# Designing a minibinder against the edge of a β-sheet

The edge of a β-sheet poses a chemical problem: its backbone groups already hydrogen-bond with water, so a binder must replace those bonds while accommodating the surrounding side chains, many of them charged. Here that edge belonged to a putative Se/S carrier protein-like domain-containing protein from Clostridiaceae, and its partner was a 74-residue minibinder.

Target sequence: MDKYIVITFESVNFAMQTESVLKGKELAHQIIPTPREITLSCGLSVKTAYENIDIIKELIEDKSIRTKKMYVFEGLGSNKTFKEM

Starting binder: GPAEQEAQIRAIASELLATGLYTLKFKVEVEDGKDIFTMGLRDKNGKYVIGIMVDDFEEFKRLVQEFVKDKLAQ

Computed backbone of the complex, before any changes:
């Protein structure tokens, strides 16, 4: 079962800043279009492995990145479930 | 069709929805020539309690039934 985090942002600038921070920490990630099921967010999101959840929480807490919401996704391709954290 | 499918999903979730604590949104979208069945369940603050996306309606119903059963058992 594929389990991953999708992070949403108030703006594209925050998404790009987050990517830059994750690149600097050599954390695998992907910029993706924000899933259509998630509304009231800018159109870019960051996908990363669920194993990175604690690191992401630390980066938010120390204000290295600014995010809107985080979601945990499970599944493959077009067959998936998600929950907001 | 989609209206009948939505009615089935809402019937499955009826006891949970009767609590007044959740809102349910259902839709069917086409992706790569396949119907994608989508349900989002949100609490009073708009937070997603769960979202389900599946390309088979019977499997979609099974997942909704499982979630509702687990939620009511809490």
């Amino acid at each position: 079962m594929d389990k991953y985090i999708v992070i949403t942002f108030e703006s594209v600038n925050f998404a790009m800043q987050t990517e830059s921070v994750l690149k600097g920490k050599e954390l695998a990630h992907q910029i993706i279009p924000t899933p259509r099921e998630i509304t009231l967010s800018c159109g870019l999101s960051v996908k990363t492995a669920y194993e990175n959840i604690d690191i992401i929480k630390e980066l938010i807490e120390d204000k290295s990145i600014r995010t809107k919401k985080m979601y945990v996704f499970e599944g493959l391709g077009s067959n998936k479930t998600f929950k907001e954290m | 069709g989609p209206a009948e499918q939505e009615a089935q999903i809402r019937a499955i979730a009826s006891e949970l929805l009767a609590t007044g604590l959740y809102t349910l949104k259902f839709k069917v979208e086409v992706e790569d020539g396949k119907d994608i069945f989508t349900m989002g369940l949100r609490d009073k603050n708009g937070k997603y309690v769960i979202g389900i996306m599946v390309d088979d309606f019977e499997e979609f119903k099974r997942l909704v039934q499982e979630f509702v059963k687990d939620k009511l058992a809490q």

All structures and outcomes were computed predictions, and none was confirmed by experiment. Each mutant was compared with its parent, the best design up to that point. Target residues are labelled as such, and all others belong to the binder.

## 1. p.Val49Trp + p.Gly51Met + p.Val54Leu

These edits lay in binder strand 3. Gly51 paired its backbone with target Phe82, Val49 grazed target Phe82 and Lys83, and Val54 grazed target Ser78 and Asn79. In predicted binding, the mutant underperformed the parent. It could not be placed reliably, perhaps because the added bulk crowded the paired strands.

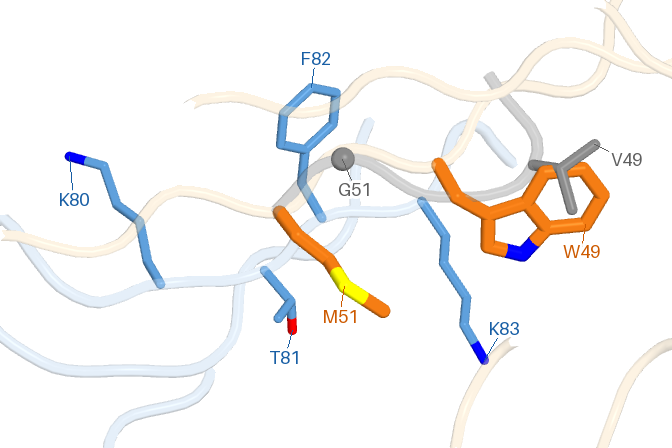
p.Gly51Met + p.Val49Trp overlaid on the parent's pose, with old side chains gray, new ones orange, and target Lys80, Thr81, Phe82 and Lys83 blue. Each close-up shows one of several predicted models, with close polar atoms joined by dashes; some don't hold up in repeat predictions, and the text doesn't count them.

## 2. p.Glu31Leu + p.Lys47Arg

Glu31, in strand 1, formed a salt bridge with target Arg36, while the loop residue Lys47 rested against target Glu84 and Met85. Carrying both edits, the binder formed a weaker predicted interaction than the parent. No dependable pose emerged, although leucine's inability to form a salt bridge may have contributed.

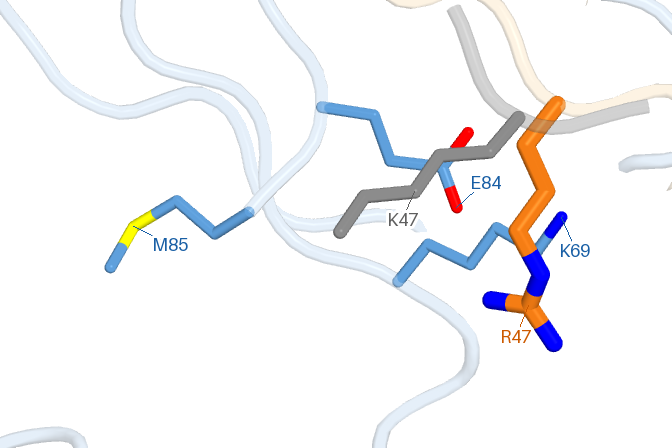
p.Lys47Arg overlaid on the parent's pose beside target Lys69, Glu84 and Met85.

## 3. p.Lys47Thr + p.Ile50Gln

Lys47 lay against target Glu84 and Met85, and Ile50, in strand 3, brushed target Phe82 and Lys83. The substitutions reduced predicted affinity. The new contacts were uncertain, but both edits removed hydrocarbon surface that might have helped packing.

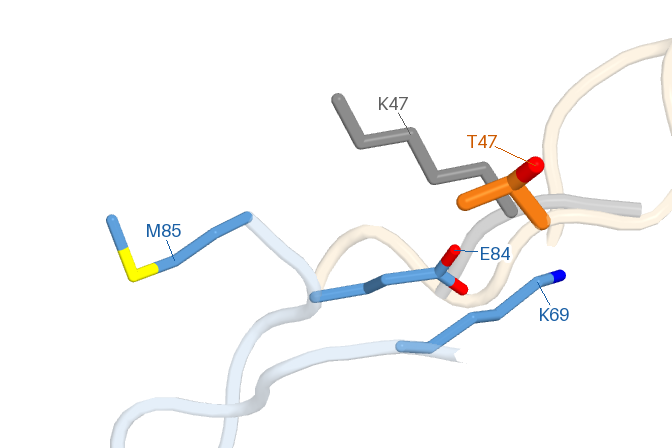
p.Lys47Thr overlaid on the parent's pose near target Lys69, Glu84 and Met85.

## 4. p.Lys34Gln + p.Arg42Glu

In strand 2, Lys34 had no lasting target contact, and Arg42 only skimmed target Glu37 and Thr39. With these edits introduced, computed affinity fell. The binding geometry was unresolved, so repulsion between Glu42 and target Glu37 remained only a possibility.

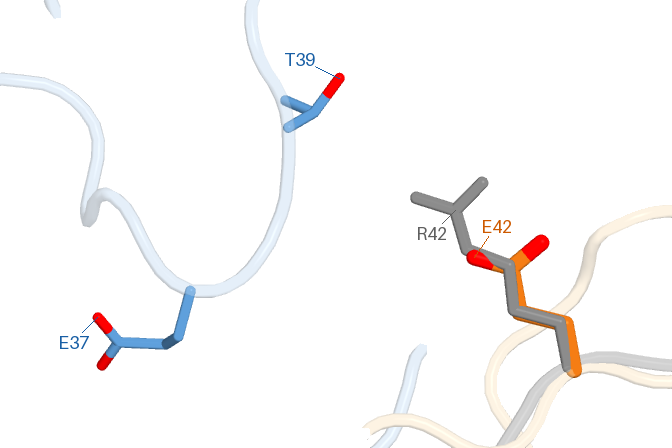
p.Arg42Glu with target Glu37 and Thr39.

## 5. p.Tyr48Ile + p.Met53Tyr

The loop residue Tyr48 touched target Phe82 and hydrogen-bonded to target Glu84 and the backbone of target Glu37. Met53, in strand 3, contacted target Glu37 and Lys80, pairing backbones with the latter. Versus the parent, this mutant was predicted to bind better, and both edits were carried forward.

Ile48 nestled among target Glu37, Ile38, Tyr71 and Phe82, its backbone bonding to that tyrosine. Tyr53 kept methionine's contacts, reached target Phe82 and hydrogen-bonded to target Glu37. Lys47 gained a salt bridge with target Glu84, while Glu29 lost one with target Arg36. Fuller burial of the target's nonpolar patch plausibly helped, though neither edit was tested alone.

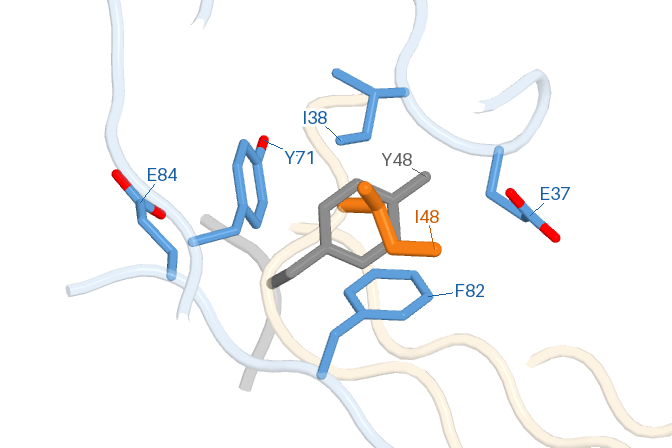
p.Tyr48Ile with target Glu37, Ile38, Tyr71, Phe82 and Glu84.

## 6. p.Lys47Phe + p.Asp55Ile + p.Phe67Trp

Lys47 touched target Lys69 and bridged to target Glu84. The loop residue Asp55 hydrogen-bonded to target Asn79, and Phe67, in helix 2, leaned on target Thr81 and Lys83. The combination was predicted to be strongly detrimental to binding. It gave no trustworthy pose, possibly because hydrophobic side chains could not replace the polar bonds at both ends of strand 3.

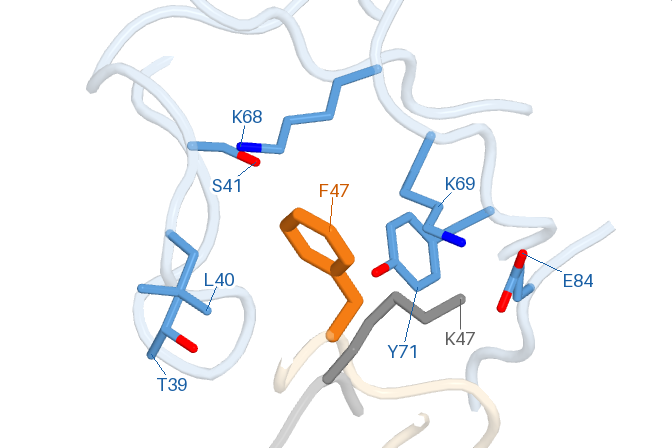
p.Lys47Phe amid target residues including Lys69, Tyr71 and Glu84.

## 7. p.Asn45Met + p.Leu63Arg

Asn45, in a loop, grazed target Leu40, and Leu63, in helix 2, grazed target Thr81. The mutant's modelled binding fell short of the parent's. Met45 remained marginal, while Arg63 hydrogen-bonded to target Thr81. Ile50 gained packing, but Ile52 lost its contact with target Thr81, as did Lys47 and Val49 with target Glu84. The new bond apparently did not repay this lost packing.

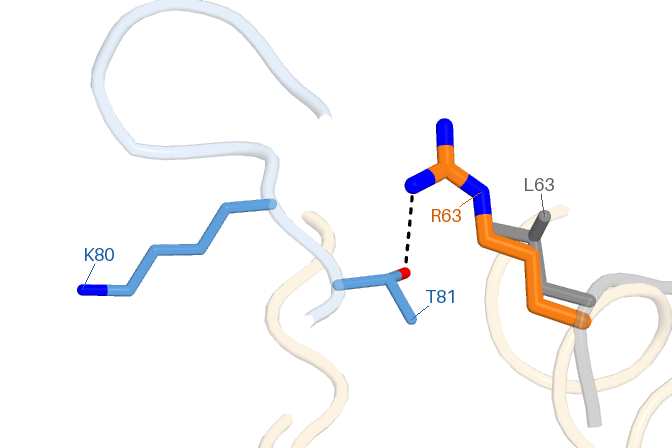
p.Leu63Arg with target Lys80 and Thr81.

## 8. p.Val54Thr + p.Phe67Ile

Val54 lightly touched target Asn79, while Phe67 sat against target Thr81 and Lys83. With this pair, the predicted interaction was far weaker than the parent's, and its geometry was uncertain. Because threonine preserves valine's shape, losing the aromatic ring seemed the likelier cause.

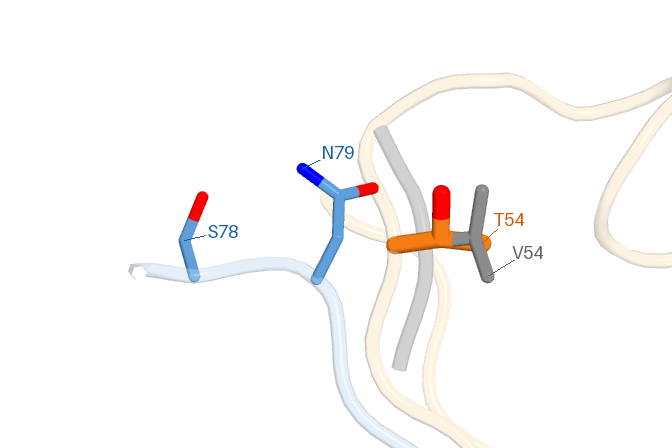
p.Val54Thr overlaid on the parent's pose beside target Ser78 and Asn79.

## 9. p.Arg42Gln + p.Tyr53Asn

Arg42 brushed target Glu37 and Thr39, whereas Tyr53 engaged target Glu37, Lys80 and Phe82. The substitutions sharply reduced computed affinity, leaving no reliable pose. Asparagine offers little nonpolar surface and is a poor strand former, which may have mattered at this point in the pairing.

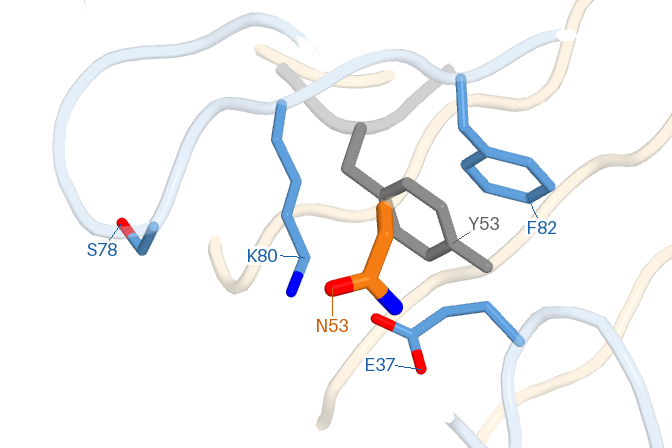
p.Tyr53Asn with target Glu37, Ser78, Lys80 and Phe82.

## 10. p.Val49Ala + p.Ile52Leu

In strand 3, Val49 touched target Glu84 and paired backbones with it, and Ile52 rested on target Thr81. Once these edits were introduced, predicted affinity fell steeply. The contacts could not be assigned, but removing β-branched side chains, which favor extended backbones, may have loosened the strand.

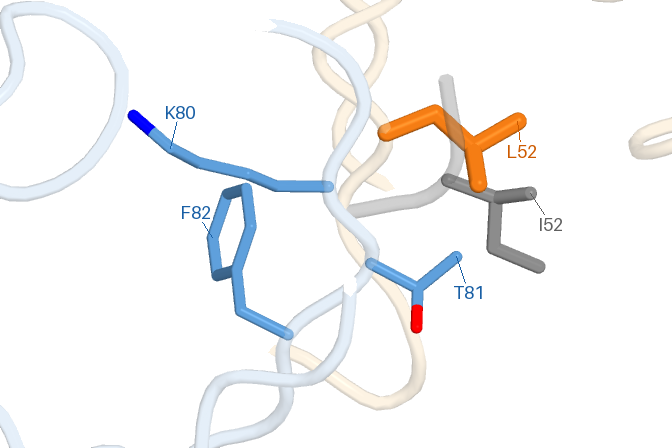
p.Ile52Leu with target Lys80, Thr81 and Phe82.

## 11. p.Glu31Pro + p.Asp55Arg + p.Phe67Tyr

Glu31 now only grazed target Ser78, Asp55 bonded to target Asn79, and Phe67 contacted target Thr81 and Lys83. Against the parent, this mutant was predicted to bind far worse. No pose was convincing. Proline, lacking an amide hydrogen, could have disrupted strand 1, although either other edit might also have hurt.

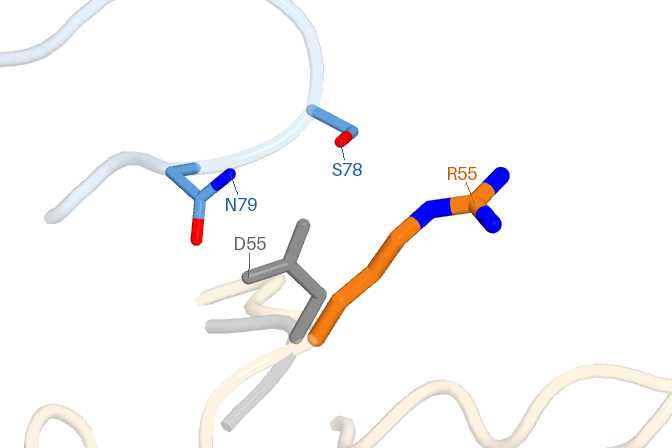
p.Asp55Arg overlaid on the parent's pose near target Ser78 and Asn79.

## 12. p.Lys47Asn + p.Ile50Met + p.Tyr53Gln

Lys47 bridged to target Glu84, Ile50 skimmed target Phe82 and Lys83, and Tyr53 engaged target Glu37, Lys80 and Phe82. Together the edits were predicted to be roughly neutral for binding, and the parent was retained. Asn47 lost the bridge, but Met50 settled against target Lys83. Gln53 touched target Ser78 and Lys80 and preserved the backbone pairing, so gains and losses may have cancelled.

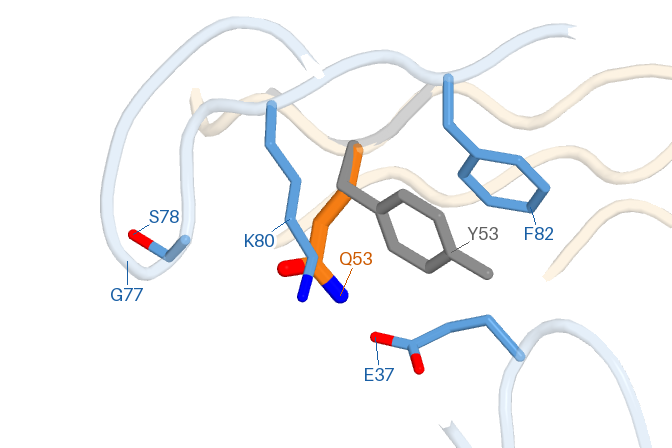
p.Tyr53Gln with target Glu37, Gly77, Ser78, Lys80 and Phe82.

## 13. p.Asn45Met + p.Val49His + p.Phe67Tyr

Asn45 brushed target Leu40, Val49 paired with target Glu84, and Phe67 lay on target Thr81 and Lys83. This mutant underperformed the parent in computed binding. Neither Met45 nor Tyr67 held a steady contact, His49 ceded its backbone bond to Ile48, and Lys47 lost its salt bridge. Poorer packing by both strand and helix was a plausible cause.

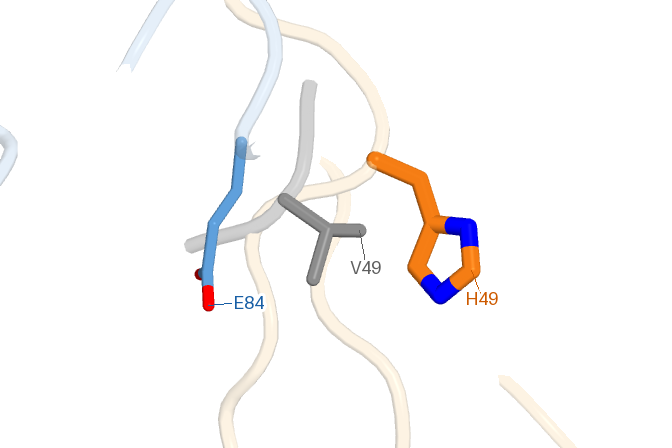
p.Val49His with target Glu84.

## 14. p.Glu31Leu + p.Phe67Gln

Glu31 scarcely reached target Ser78, while Phe67 pressed against target Thr81 and Lys83. Carrying these edits, the binder formed a much weaker modelled interaction. Leu31 found no stable partner, Gln67 merely grazed target Thr81, and Lys47 lost its bridge. New hydrogen bonds from Ile48 to target Glu84 and Asp55 to target Ser78 apparently could not compensate.

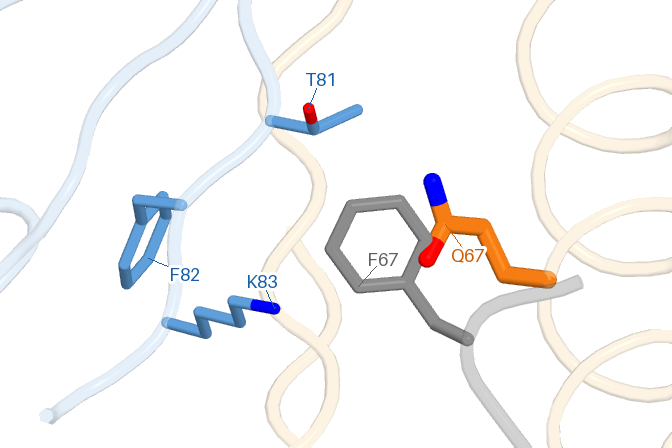
p.Phe67Gln with target Thr81, Phe82 and Lys83.

## 15. p.Gly51Tyr + p.Leu63Ser

Gly51 paired with target Phe82, and Leu63 lightly touched target Thr81. The substitutions greatly reduced predicted affinity, and the binder's placement became uncertain. Glycine may have left necessary room for the target's aromatic ring, although serine could also have weakened the binder's own core.

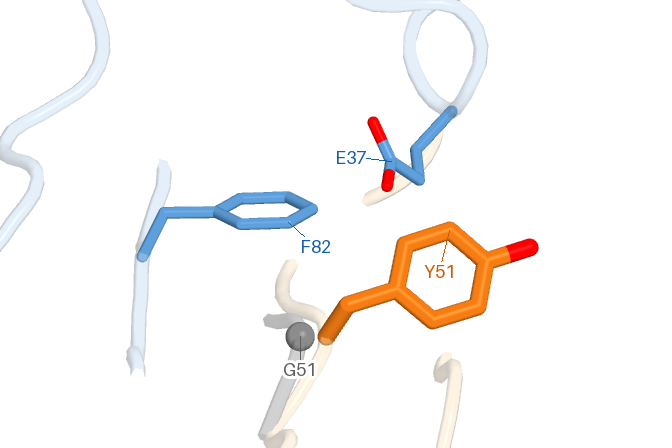
p.Gly51Tyr overlaid on the parent's pose beside target Glu37 and Phe82.

## 16. p.Gly40Ile + p.Val54Asn

Gly40, in strand 2, made no consistent target contact, and Val54 only brushed target Asn79. With these edits introduced, computed affinity rose, and the mutant became the parent.

Ile40 reached target Glu37 and Phe82, while Asn54 lay against target Asn79 and paired backbones with target Ser78. Lys27 and Glu29 gained salt bridges with target Glu37 and Arg36, respectively, although Lys47 lost its own. Covering the aromatic ring and lengthening the pairing could each have contributed.

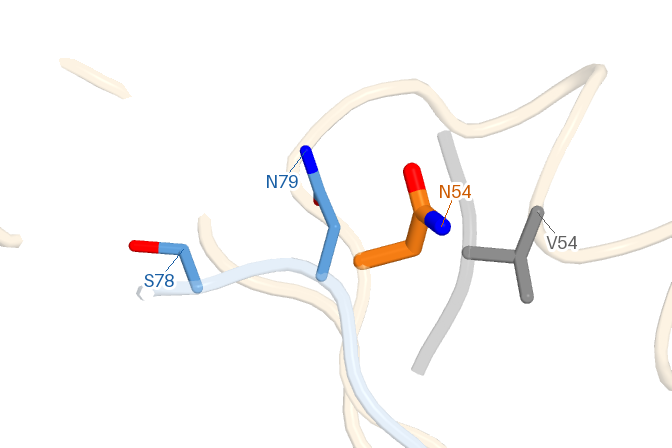
p.Val54Asn with target Ser78 and Asn79.

## 17. p.Ile52Leu + p.Asn54Leu

Ile52 rested on target Thr81, and Asn54 engaged target Ser78 and Asn79. Versus the parent, the mutant was expected to bind far worse. Leu52 made only glancing contacts, and Leu54 still touched target Asn79 but lost the backbone bond. Lys27 and Ile40 also lost their hold on target Glu37. Since leucine and isoleucine are isomers, shape may have mattered more than hydrophobicity at position 52.

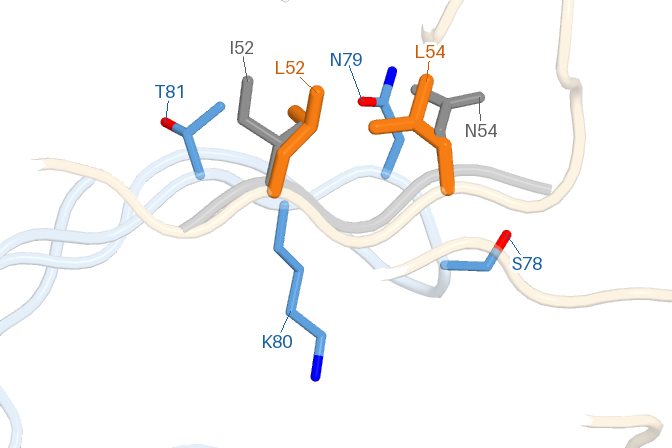
p.Asn54Leu + p.Ile52Leu with target Ser78, Asn79, Lys80 and Thr81.

## 18. p.Gly33Asp + p.Tyr53Val + p.Asn54Lys

The loop residue Gly33 had no steady partner, Tyr53 contacted target Glu37, Lys80 and Phe82, and Asn54 engaged target Ser78 and Asn79. The combination was predicted to be beneficial for binding, and all three edits were carried forward.

Val53 fitted against target Ser78 and Lys80, Lys54 added a hydrogen bond to target Asn79, and both kept their backbone pairing. Target Ser78 also gained packing from Ile36 and a backbone bond from Asp55, while Asp33 stayed uninvolved. A closer fit along this target loop probably outweighed losses that included the Lys27 salt bridge.

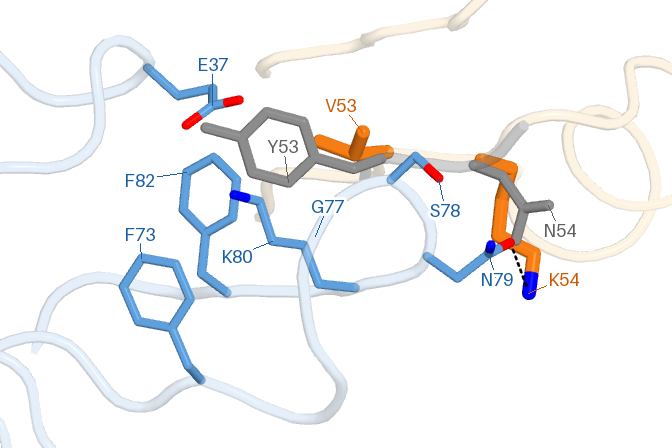
p.Tyr53Val + p.Asn54Lys amid target residues including Glu37, Ser78, Asn79, Lys80 and Phe82.

## 19. p.Lys47Asn + p.Asp70Glu

Lys47 lay against target Glu84, and Asp70, in helix 2, had no lasting target contact. In predicted binding, the mutant underperformed the parent. Yet Asn47 kept that packing and hydrogen-bonded to target Lys69, Ile48 and Ile50 gained packing, and Glu70 remained uninvolved. The contacts did not explain the result.

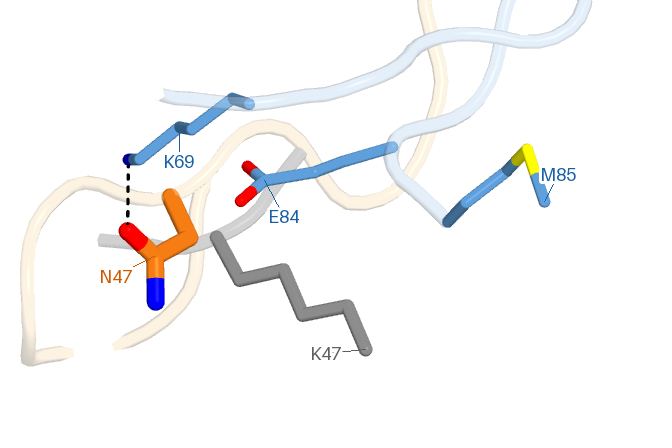
p.Lys47Asn with target Lys69, Glu84 and Met85.

## The design and its lessons

Mutant 18 was the best overall, with a confidently modelled interface and far better predicted binding than the start. Its net edits were p.Gly33Asp + p.Gly40Ile + p.Tyr48Ile + p.Met53Val + p.Val54Lys.

Final binder: GPAEQEAQIRAIASELLATGLYTLKFKVEVEDDKDIFTMILRDKNGKIVIGIVKDDFEEFKRLVQEFVKDKLAQ

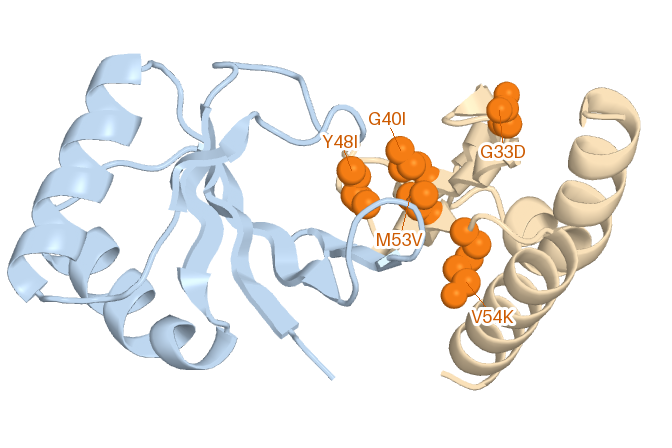
The final complex, with the target pale blue, the binder pale orange, and side chains that differ from the start as orange spheres.

The predictions favored extended backbone pairing, from binder position 48 through 51 to 53–55, along target Glu84, Phe82, Lys80 and Ser78. Around it, they favored isoleucines at 40 and 48 against target Phe82, glycine at 51, and isoleucine at 52 against target Thr81. Near target Ser78 and Asn79, the preferred combination was a compact valine at 53, a polar lysine at 54 and a hydrogen-bonding aspartate at 55. At the margins, Glu29 complemented target Arg36 and Lys47 met target Glu84.

The predictions argued against bulk at 51, leucine at 52 or 54, and replacing Val49, Asp55 or Phe67, although Phe67 was not among the final contacts. Because every mutant combined edits, these preferences applied most securely to the combinations tried.